# Minibinder variants against the NTP pyrophosphohydrolase MutT

The target was the NTP pyrophosphohydrolase MutT from Micrococcales.

Target sequence: MGESRVRAAGTLPWRRRGERLEVLLVHRPHHRDWSWPKGKLDPGEEWPTTAVRETLEEAGLRVRLGRPLPVSVYPLPGSRSRKEVRYWAAEVVSGDGVLENEIDETRWVTPAVARRLATYPRDLEQLRALTGAPLATRTVGIVRHAHAVARKKYTGDEDRLRPLDKRGEKRASALAPLLSAYGFSHIVSSPSVRCADTVKPYLATVGDTVEVSWRPELSEEGFEADPDALPGVVTDALDGDDPVLLGSHGPVLRPLLAEITRRYRAPGREIKRVLEALDRDNLDKGELVVLHVGTGHRPAVLAVERHRP

Starting binder sequence: SVDEIDRGLARLKEKLKRVIASGDLQLGIDTFVELFDHWNANRKGMTPRAKRVIHRLYDRVMKFLLKNR

Predicted structure:
């Protein structure tokens, strides 16, 4: 954390009306400004969770996050503090929320109108990034199970039954709103209890709206027994276009990530650097990696995010 | 053989019915372990139908375990 930083997150909500692309700006009457919906992180909150929460509160919209957009950092007037705002492109799921007092109006506009309406020139950077790459993206998440009871402390006969410890349970609870921000509707996971427990808080909040496939091929034991089964699991998991989350264990995750990424066009230098770090160092326990993938034949990986709640 | 694999799956399916009807957590845990052992012992000999059956049985036992643990 940089010294004297105020941390905020927001979105550029977008929709299509026929061929017309629209984005949403919010108005604050006290400041007489038009800007993107955003707000400060609550204590312990993850950036994507804040972005979605503030969009609901300020714009009345439930959204699903797509590509991350450029970070905005600027000085606060009369202060040594700087504000850091992280943004995502955000597809509207529904629009039935209630506006808060500090926002009196929202407006859906074209990008051309948004360039004129937005009060702050710094807000145009996110708009350019939003319009400069595909908005329709597929979300592919990879999660490593959270911390489990240490093997030497576990008294059971079956490692596949070894549960999360208290730290892992707290991390699994923190994952739920994070997974919700990306709108994962399909989960393909190892059936080992520690993987199941990692996604359990999310499943409790979304109920039957999420399809889950429990695949023993993704367990440590299953992968050790037959690593050649992994490509078939990936083919099945990536079938369709819905947001999909794959859950597994440390020894499986490096080959799994390699198999997923080989299905896509070679990434640019920055994305390649992140993927190489993941291959070298692996995911941390309870870490979520999110790939944003374009559409069409052999699509590109457009962005990679790492989240350690 | 294919017949032996299918008979094992049918036995596990009946055991899972008893798990669900009784709510017996230990029986559910035992069934989970047996499903993995059956899969591991037979993974190379499973027909596409058998693979679909075992994956459905996994989904049902995991739903039970998530609810009852």
């Amino acid at each position: 954390m940089g010294e004297s930083r105020v941390r905020a997150a927001g979105t550029l909500p977008w929709r299509r009306r026929g061929e017309r692309l629209e984005v949403l700006l919010v108005h604050r009457p006290h400041h007489r400004d038009w800007s993107w919906p955003k707000g400060k992180l609550d204590p312990g909150e993850e950036w994507p969770t804040t972005a979605v929460r503030e969009t609901l509160e300020e714009a009345g919209l439930r959204v699903r996050l797509g590509r991350p957009l450029p970070v905005s950092v600027y000085p606060l007037p009369g202060s040594r503090s700087r504000k850091e705002v992280r943004y995502w492109a955000a597809e509207v799921v529904s629009g039935d929320g209630v506006l808060e007092n500090e926002i009196d109006e929202t407006r859906w506009v074209t990008p051309a109108v948004a360039r004129r309406l937005a009060t702050y020139p710094r807000d145009l950077e996110q708009l350019r990034a939003l319009t400069g790459a595909p908005l329709a993206t597929r979300t592919v998440g990879i999660v490593r199970h959270a911390h489990a009871v240490a093997r030497k402390k576990y008294t059971g006969d079956e490692d596949r039954l070894r549960p999360l410890d208290k730290r892992g349970e707290k991390r699994a609870s923190a994952l739920a709103p994070l997974l919700s921000a990306y709108g994962f509707s399909h989960i393909v996971s190892s059936p080992s209890v520690r993987c199941a427990d990692t996604v359990k808080p999310y499943l409790a909040t979304v109920g039957d709206t999420v399809e889950v496939s429990w695949r023993p091929e993704l367990s440590e034991e299953g992968f050790e027994a037959d690593p050649d089964a992994l490509p078939g699991v990936v083919t099945d998991a990536l079938d369709g276009d819905d947001p999909v989350l794959l859950g597994s264990h440390g020894p499986v995750l490096r080959p799994l990530l390699a198999e997923i990424t080989r299905r896509y066009r070679a990434p640019g230098r920055e994305i390649k650097r992140v993927l190489e770090a993941l291959d070298r160092d692996n995911l941390d326990k309870g870490e979520l990696v999110v790939l944003h993938v374009g559409t069409g034949h052999r699509p590109a990986v457009l962005a990679v995010e790492r989240h350690r709640p | 053989s294919v017949d032996e694999i299918d008979r094992g799956l049918a036995r596990l399916k009946e055991k899972l019915k008893r798990v669900i009807a009784s709510g017996d957590l230990q029986l559910g845990i035992d069934t989970f372990v047996e499903l993995f052992d059956h899969w591991n012992a037979n993974r190379k000999g499973m027909t596409p139908r058998a693979k679909r059956v075992i994956h459905r049985l996994y989904d049902r036992v995991m739903k039970f375990l998530l609810k009852n643990r």

None of these binders was made or assayed; all structures and outcomes are computed predictions.

## The contact faces of binder helices 2 and 3

The first trial, R43V in helix 2, came out ahead of the starting design in the prediction. Binder Arg43 had rested against target Ala225 and Asp226 and hydrogen-bonded to the Ala225 backbone. Valine kept both contacts without the hydrogen bond, suggesting that a compact side chain suited this site. Elsewhere, binder Phe36 traded target Glu221 for Pro191, and binder Lys44 reached target Asp226. Binder Trp39 lost target Gly222, and binder Leu66 lost a backbone hydrogen bond to target Lys200. This variant became the working design.

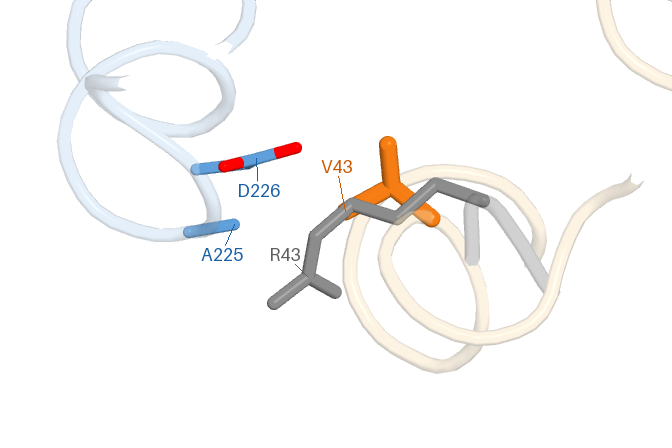
R43V beside target Ala225 and Asp226, with the old side chain in gray, the new one in orange and target residues in blue. These views use one predicted model apiece and draw its polar contacts as dashes; only those that persist from model to model count as bonds in the text.

V33Y, also in helix 2, was computed to be unfavorable. Tyrosine touched target Glu158 and Leu161, as valine had, but binder Ile29 lost its own contact with Leu161. The larger ring may have crowded its neighbor, and Val33 was retained.

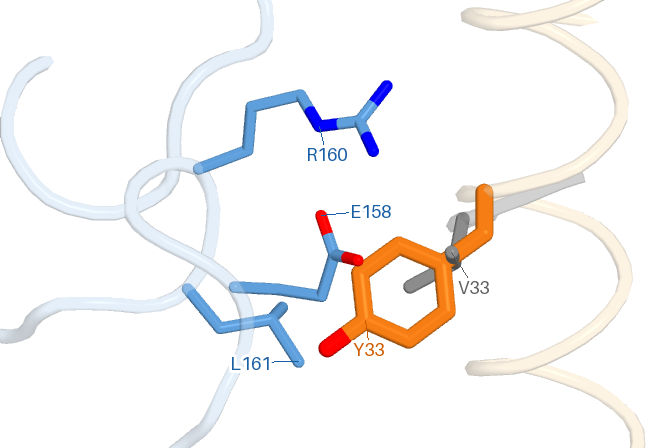
V33Y with target Glu158, Arg160 and Leu161.

Predicted affinity decreased with M62I in helix 3, so methionine stayed. Both side chains lay against target Pro191 and Trp214, and binder Phe36 added a contact with target Ser192. The contacts did not explain the loss, although flexible methionine may have fitted this nonpolar surface better than branched isoleucine.

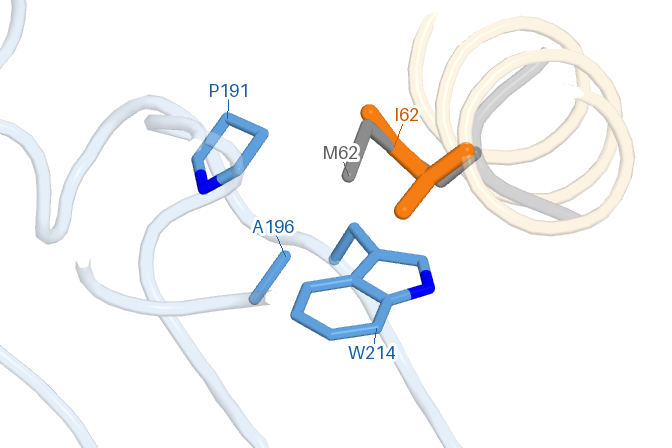
M62I with target Pro191, Ala196 and Trp214.

The helix 2 mutation F36L gave a predicted loss and was set aside. Binder Phe36 had spanned target Arg160, Pro191 and Ser219, whereas leucine reached only Arg160. Binder Phe32 also parted from target Arg160, and binder Tyr58 from target Pro191. Leucine apparently gave up the ring's packing without supplying another interaction in its place.

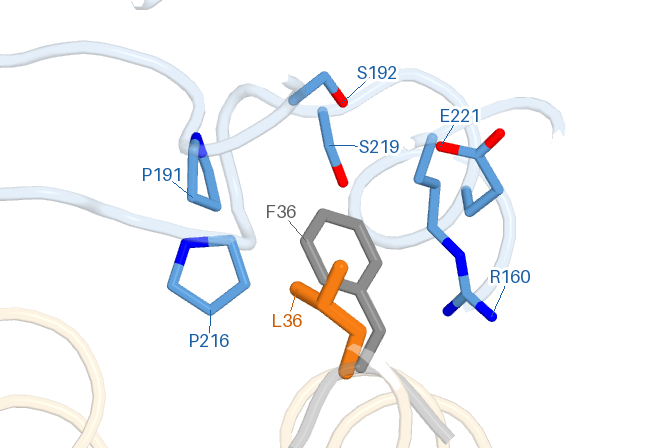
F36L among target Arg160, Pro191, Ser219 and nearby residues.

V43Y came out behind the working design in the prediction. Tyrosine kept target Asp226 and reached Glu217 and Ala229, but left Ala225. Valine, which was retained, had now outranked both arginine and tyrosine, consistent with a site where a close fit mattered more than reach.

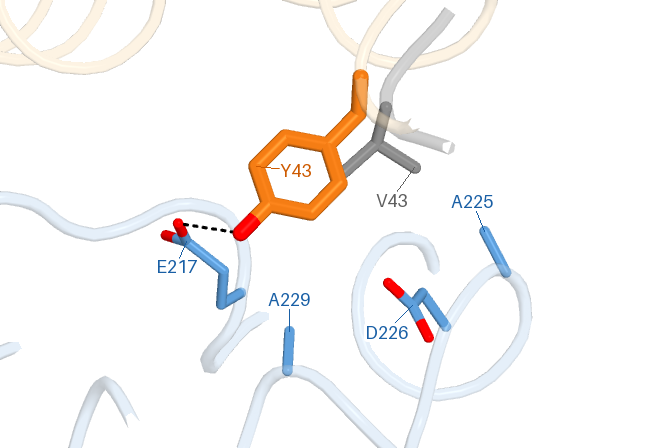
V43Y with target Glu217, Ala225, Asp226 and Ala229.

L66E, near the end of helix 3, produced a large predicted loss and was not kept. Binder Leu66 had nestled against target Lys200 and Trp214, but the glutamate variant could not be placed reliably on the target, leaving its contacts unknown. Although glutamate can pair with lysine, the likely problem was the cost of putting a charge where leucine had covered nonpolar surface.

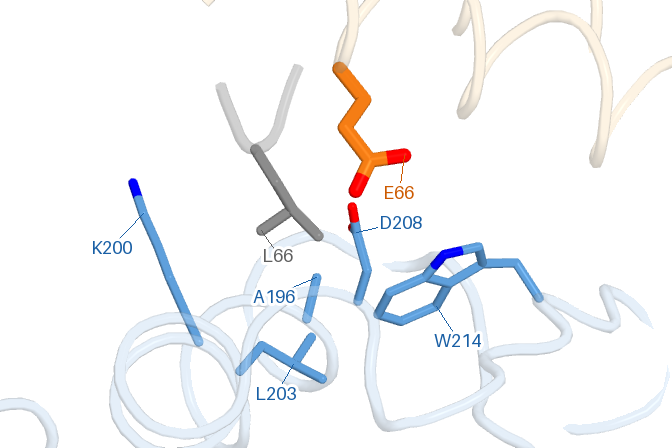
L66E laid onto the working design's pose, with target Ala196, Lys200, Leu203, Asp208 and Trp214.

## Binder helix 2, from target Arg160 to Asp226

Predicted affinity increased with F36D. Aspartate gave up the ring's contacts with target Pro191 and Ser219, but stayed against Arg160 and formed a salt bridge with it. Binder Val33 also gained target Arg160, and binder Tyr58 gained target Trp214. Since leucine had also reduced the size of this side chain and fared poorly, charge pairing was a more plausible source of the gain than size. F36D joined R43V in the working design.

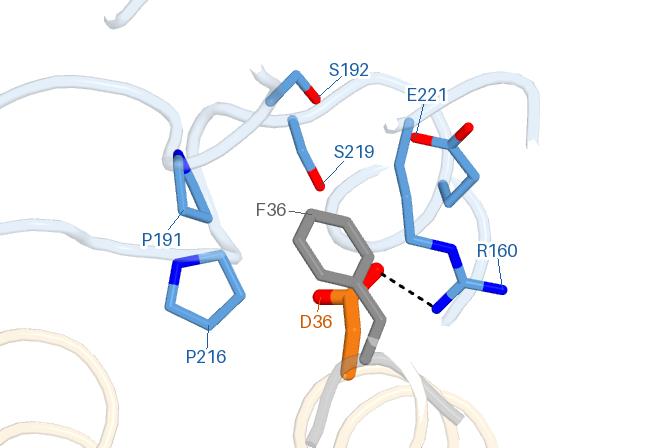
F36D among target Arg160, Pro191, Ser219 and nearby residues.

K44G in helix 2 was predicted to be harmless but offered no gain, and lysine stayed. Binder Lys44 had leaned on target Asp226, which glycine only grazed. That contact therefore seemed to contribute little.

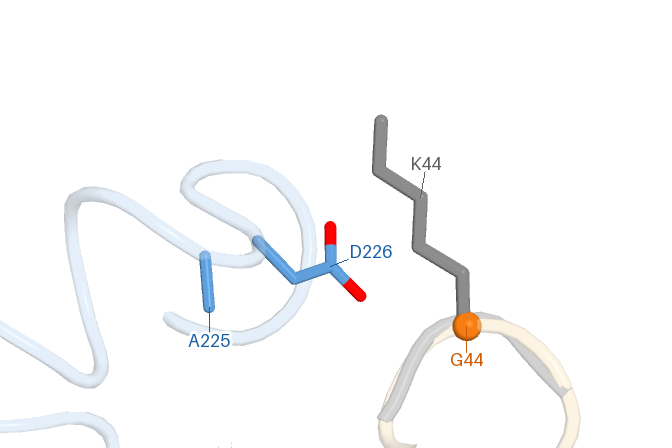
K44G with target Ala225 and Asp226.

Shortening another helix 2 side chain with I29V left predicted affinity about level. Valine preserved the contact with target Leu161, although binder Leu66 lost target Ala196. Either branched hydrophobic residue appeared adequate, and the working design kept Ile29.

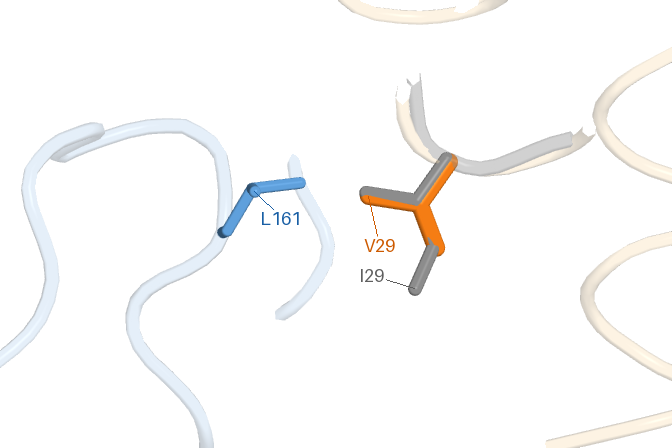
I29V beside target Leu161.

D36Y was predicted to be harmful. Tyrosine lay against target Arg160, Pro191, Ser219 and Glu221 and hydrogen-bonded to Ser192 and Glu221, but the salt bridge with Arg160 was gone. Binder Tyr58 also lost target Trp214, and binder Leu66 lost target Ala196. The broader footprint apparently could not make up for these changes, again pointing to the value of the charge pair. Asp36 was retained.

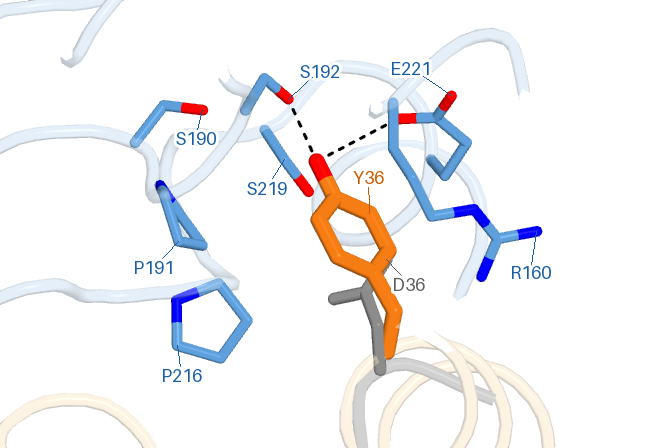
D36Y among target Arg160, Pro191, Ser192, Ser219, Glu221 and nearby residues.

K44H was computed to be neutral and was not adopted. Histidine maintained the contact with target Asp226 and added a hydrogen bond to the backbone of target Ala225. With lysine, glycine and histidine ranking alike, binder position 44 appeared tolerant of very different side chains.

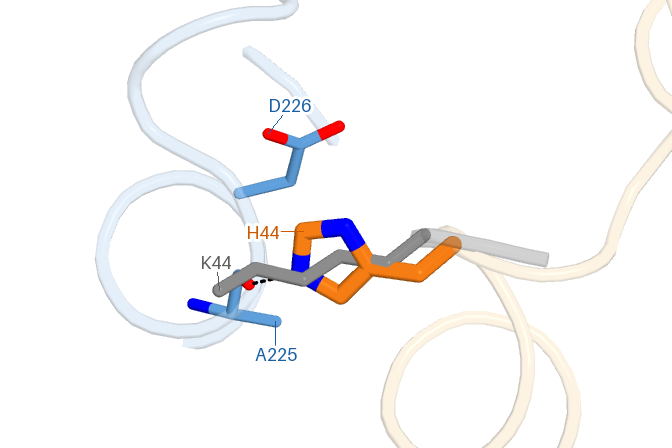
K44H with target Ala225 and Asp226.

The prediction showed neither gain nor loss for W39F. Phenylalanine covered target Pro216 and Glu217 as tryptophan had, and binder His55 gained packing against Glu217. The smaller aromatic ring seemed sufficient for this patch, but with no advantage to the change, Trp39 remained.

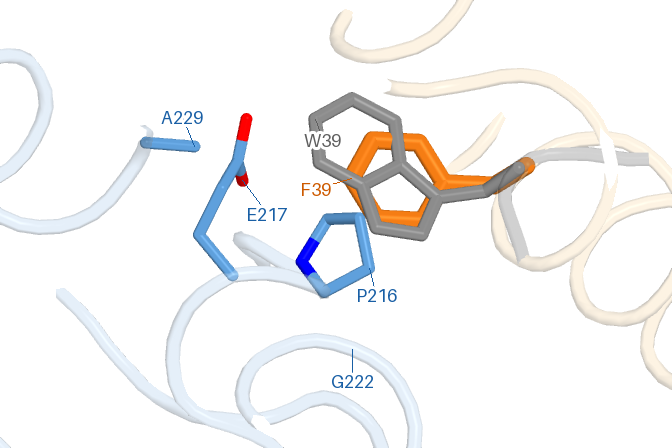
W39F with target Pro216, Glu217, Gly222 and Ala229.

## The interface periphery and the target strand

L27A in helix 2 made no appreciable difference to predicted affinity and was not carried forward. Neither leucine nor alanine touched the target consistently, which probably accounted for the result. Binder Leu66 lost its contact with target Ala196 at no evident cost.

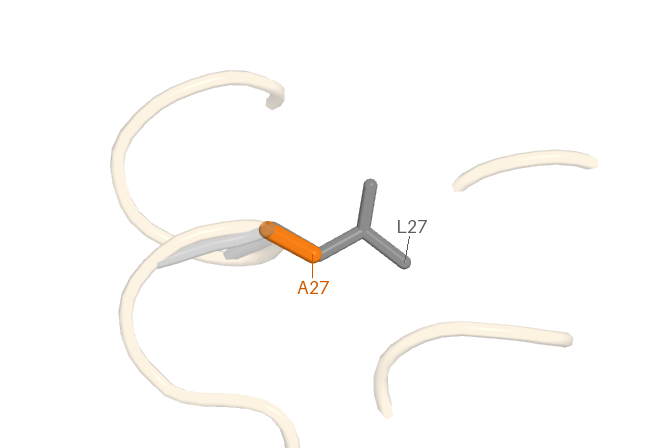
L27A in binder helix 2, with no target residue near enough to be drawn.

At the binder's amino terminus, S1G came out about even with the working design in the prediction. This loop position had no persistent contact with the target before or after the mutation, and serine was kept.

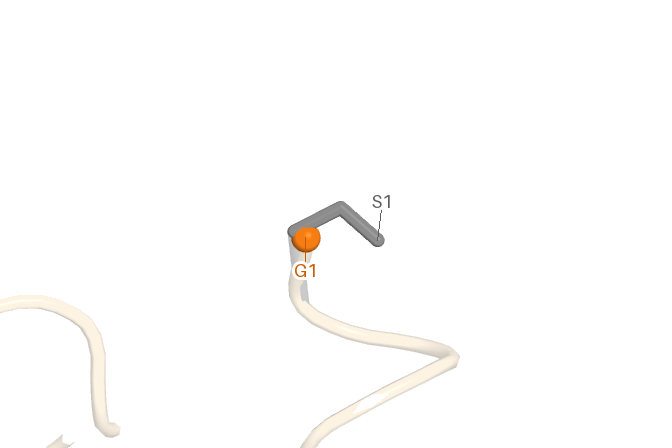
S1G at the start of the binder chain, with no target residue near enough to be drawn.

D59N in helix 3 was predicted to be harmless, though not helpful, and Asp59 stayed. Asparagine preserved the hydrogen bond to the backbone of Trp214, in a target strand, but lost the salt bridge with target Arg215. Unlike the pairing with target Arg160, this charge pair appeared dispensable.

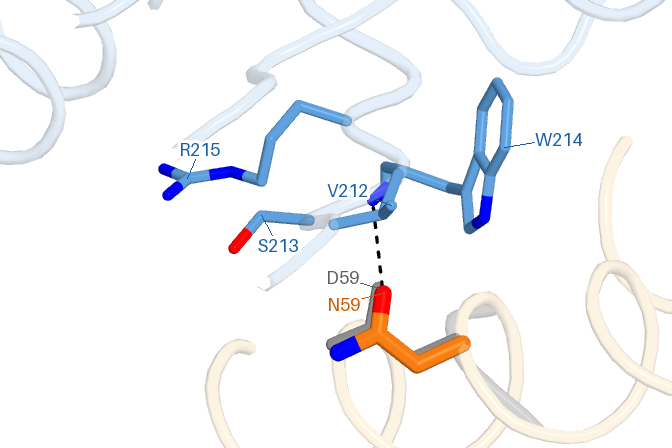
D59N alongside target Val212, Ser213, Trp214 and Arg215.

## The whole interface

The best design overall was R43V+F36D. It came out far ahead of the starting design in the prediction, and its interface was modelled with confidence.

Final binder sequence: SVDEIDRGLARLKEKLKRVIASGDLQLGIDTFVELDDHWNANVKGMTPRAKRVIHRLYDRVMKFLLKNR

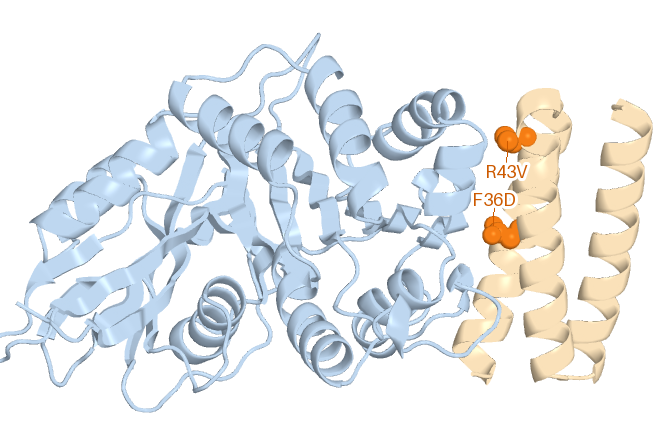
The final complex, with the target in pale blue, the binder in pale orange and the side chains changed by R43V+F36D as orange spheres.

On binder helix 2, the predictions favored negative charge facing target Arg160, with hydrophobic packing beside it. Binder Asp36 and Asp37 both formed salt bridges with that arginine, while binder Ile29, Phe32 and Val33 gathered around target Leu161. Farther along, either tryptophan or phenylalanine at binder position 39 served against target Pro216 and Glu217. Compact valine was the preferred residue at position 43, facing target Ala225 and Asp226.

On helix 3, the predictions favored methionine at 62 and leucine at 66, which together with binder Tyr58 covered the target surface around Pro191 and Trp214. Position 59 accepted aspartate or asparagine as a hydrogen-bond partner for the target backbone. Binder His55 hydrogen-bonded to target Glu217, and binder Arg69 paired with target Asp197. Like positions 32, 37 and 58, these two were never varied, so their importance could only be inferred from the modelled contacts.

The predictions argued most strongly against replacing binder Leu66 with an acidic side chain. They also disfavored bulky tyrosine at 33 or 43, isoleucine at 62, and the larger, uncharged residues tried at 36. Positions 1, 27 and 44 were indifferent to the mutations tried. Overall, the predictions favored side chains matched to the local charge and shape of the target over those that simply touched more of it.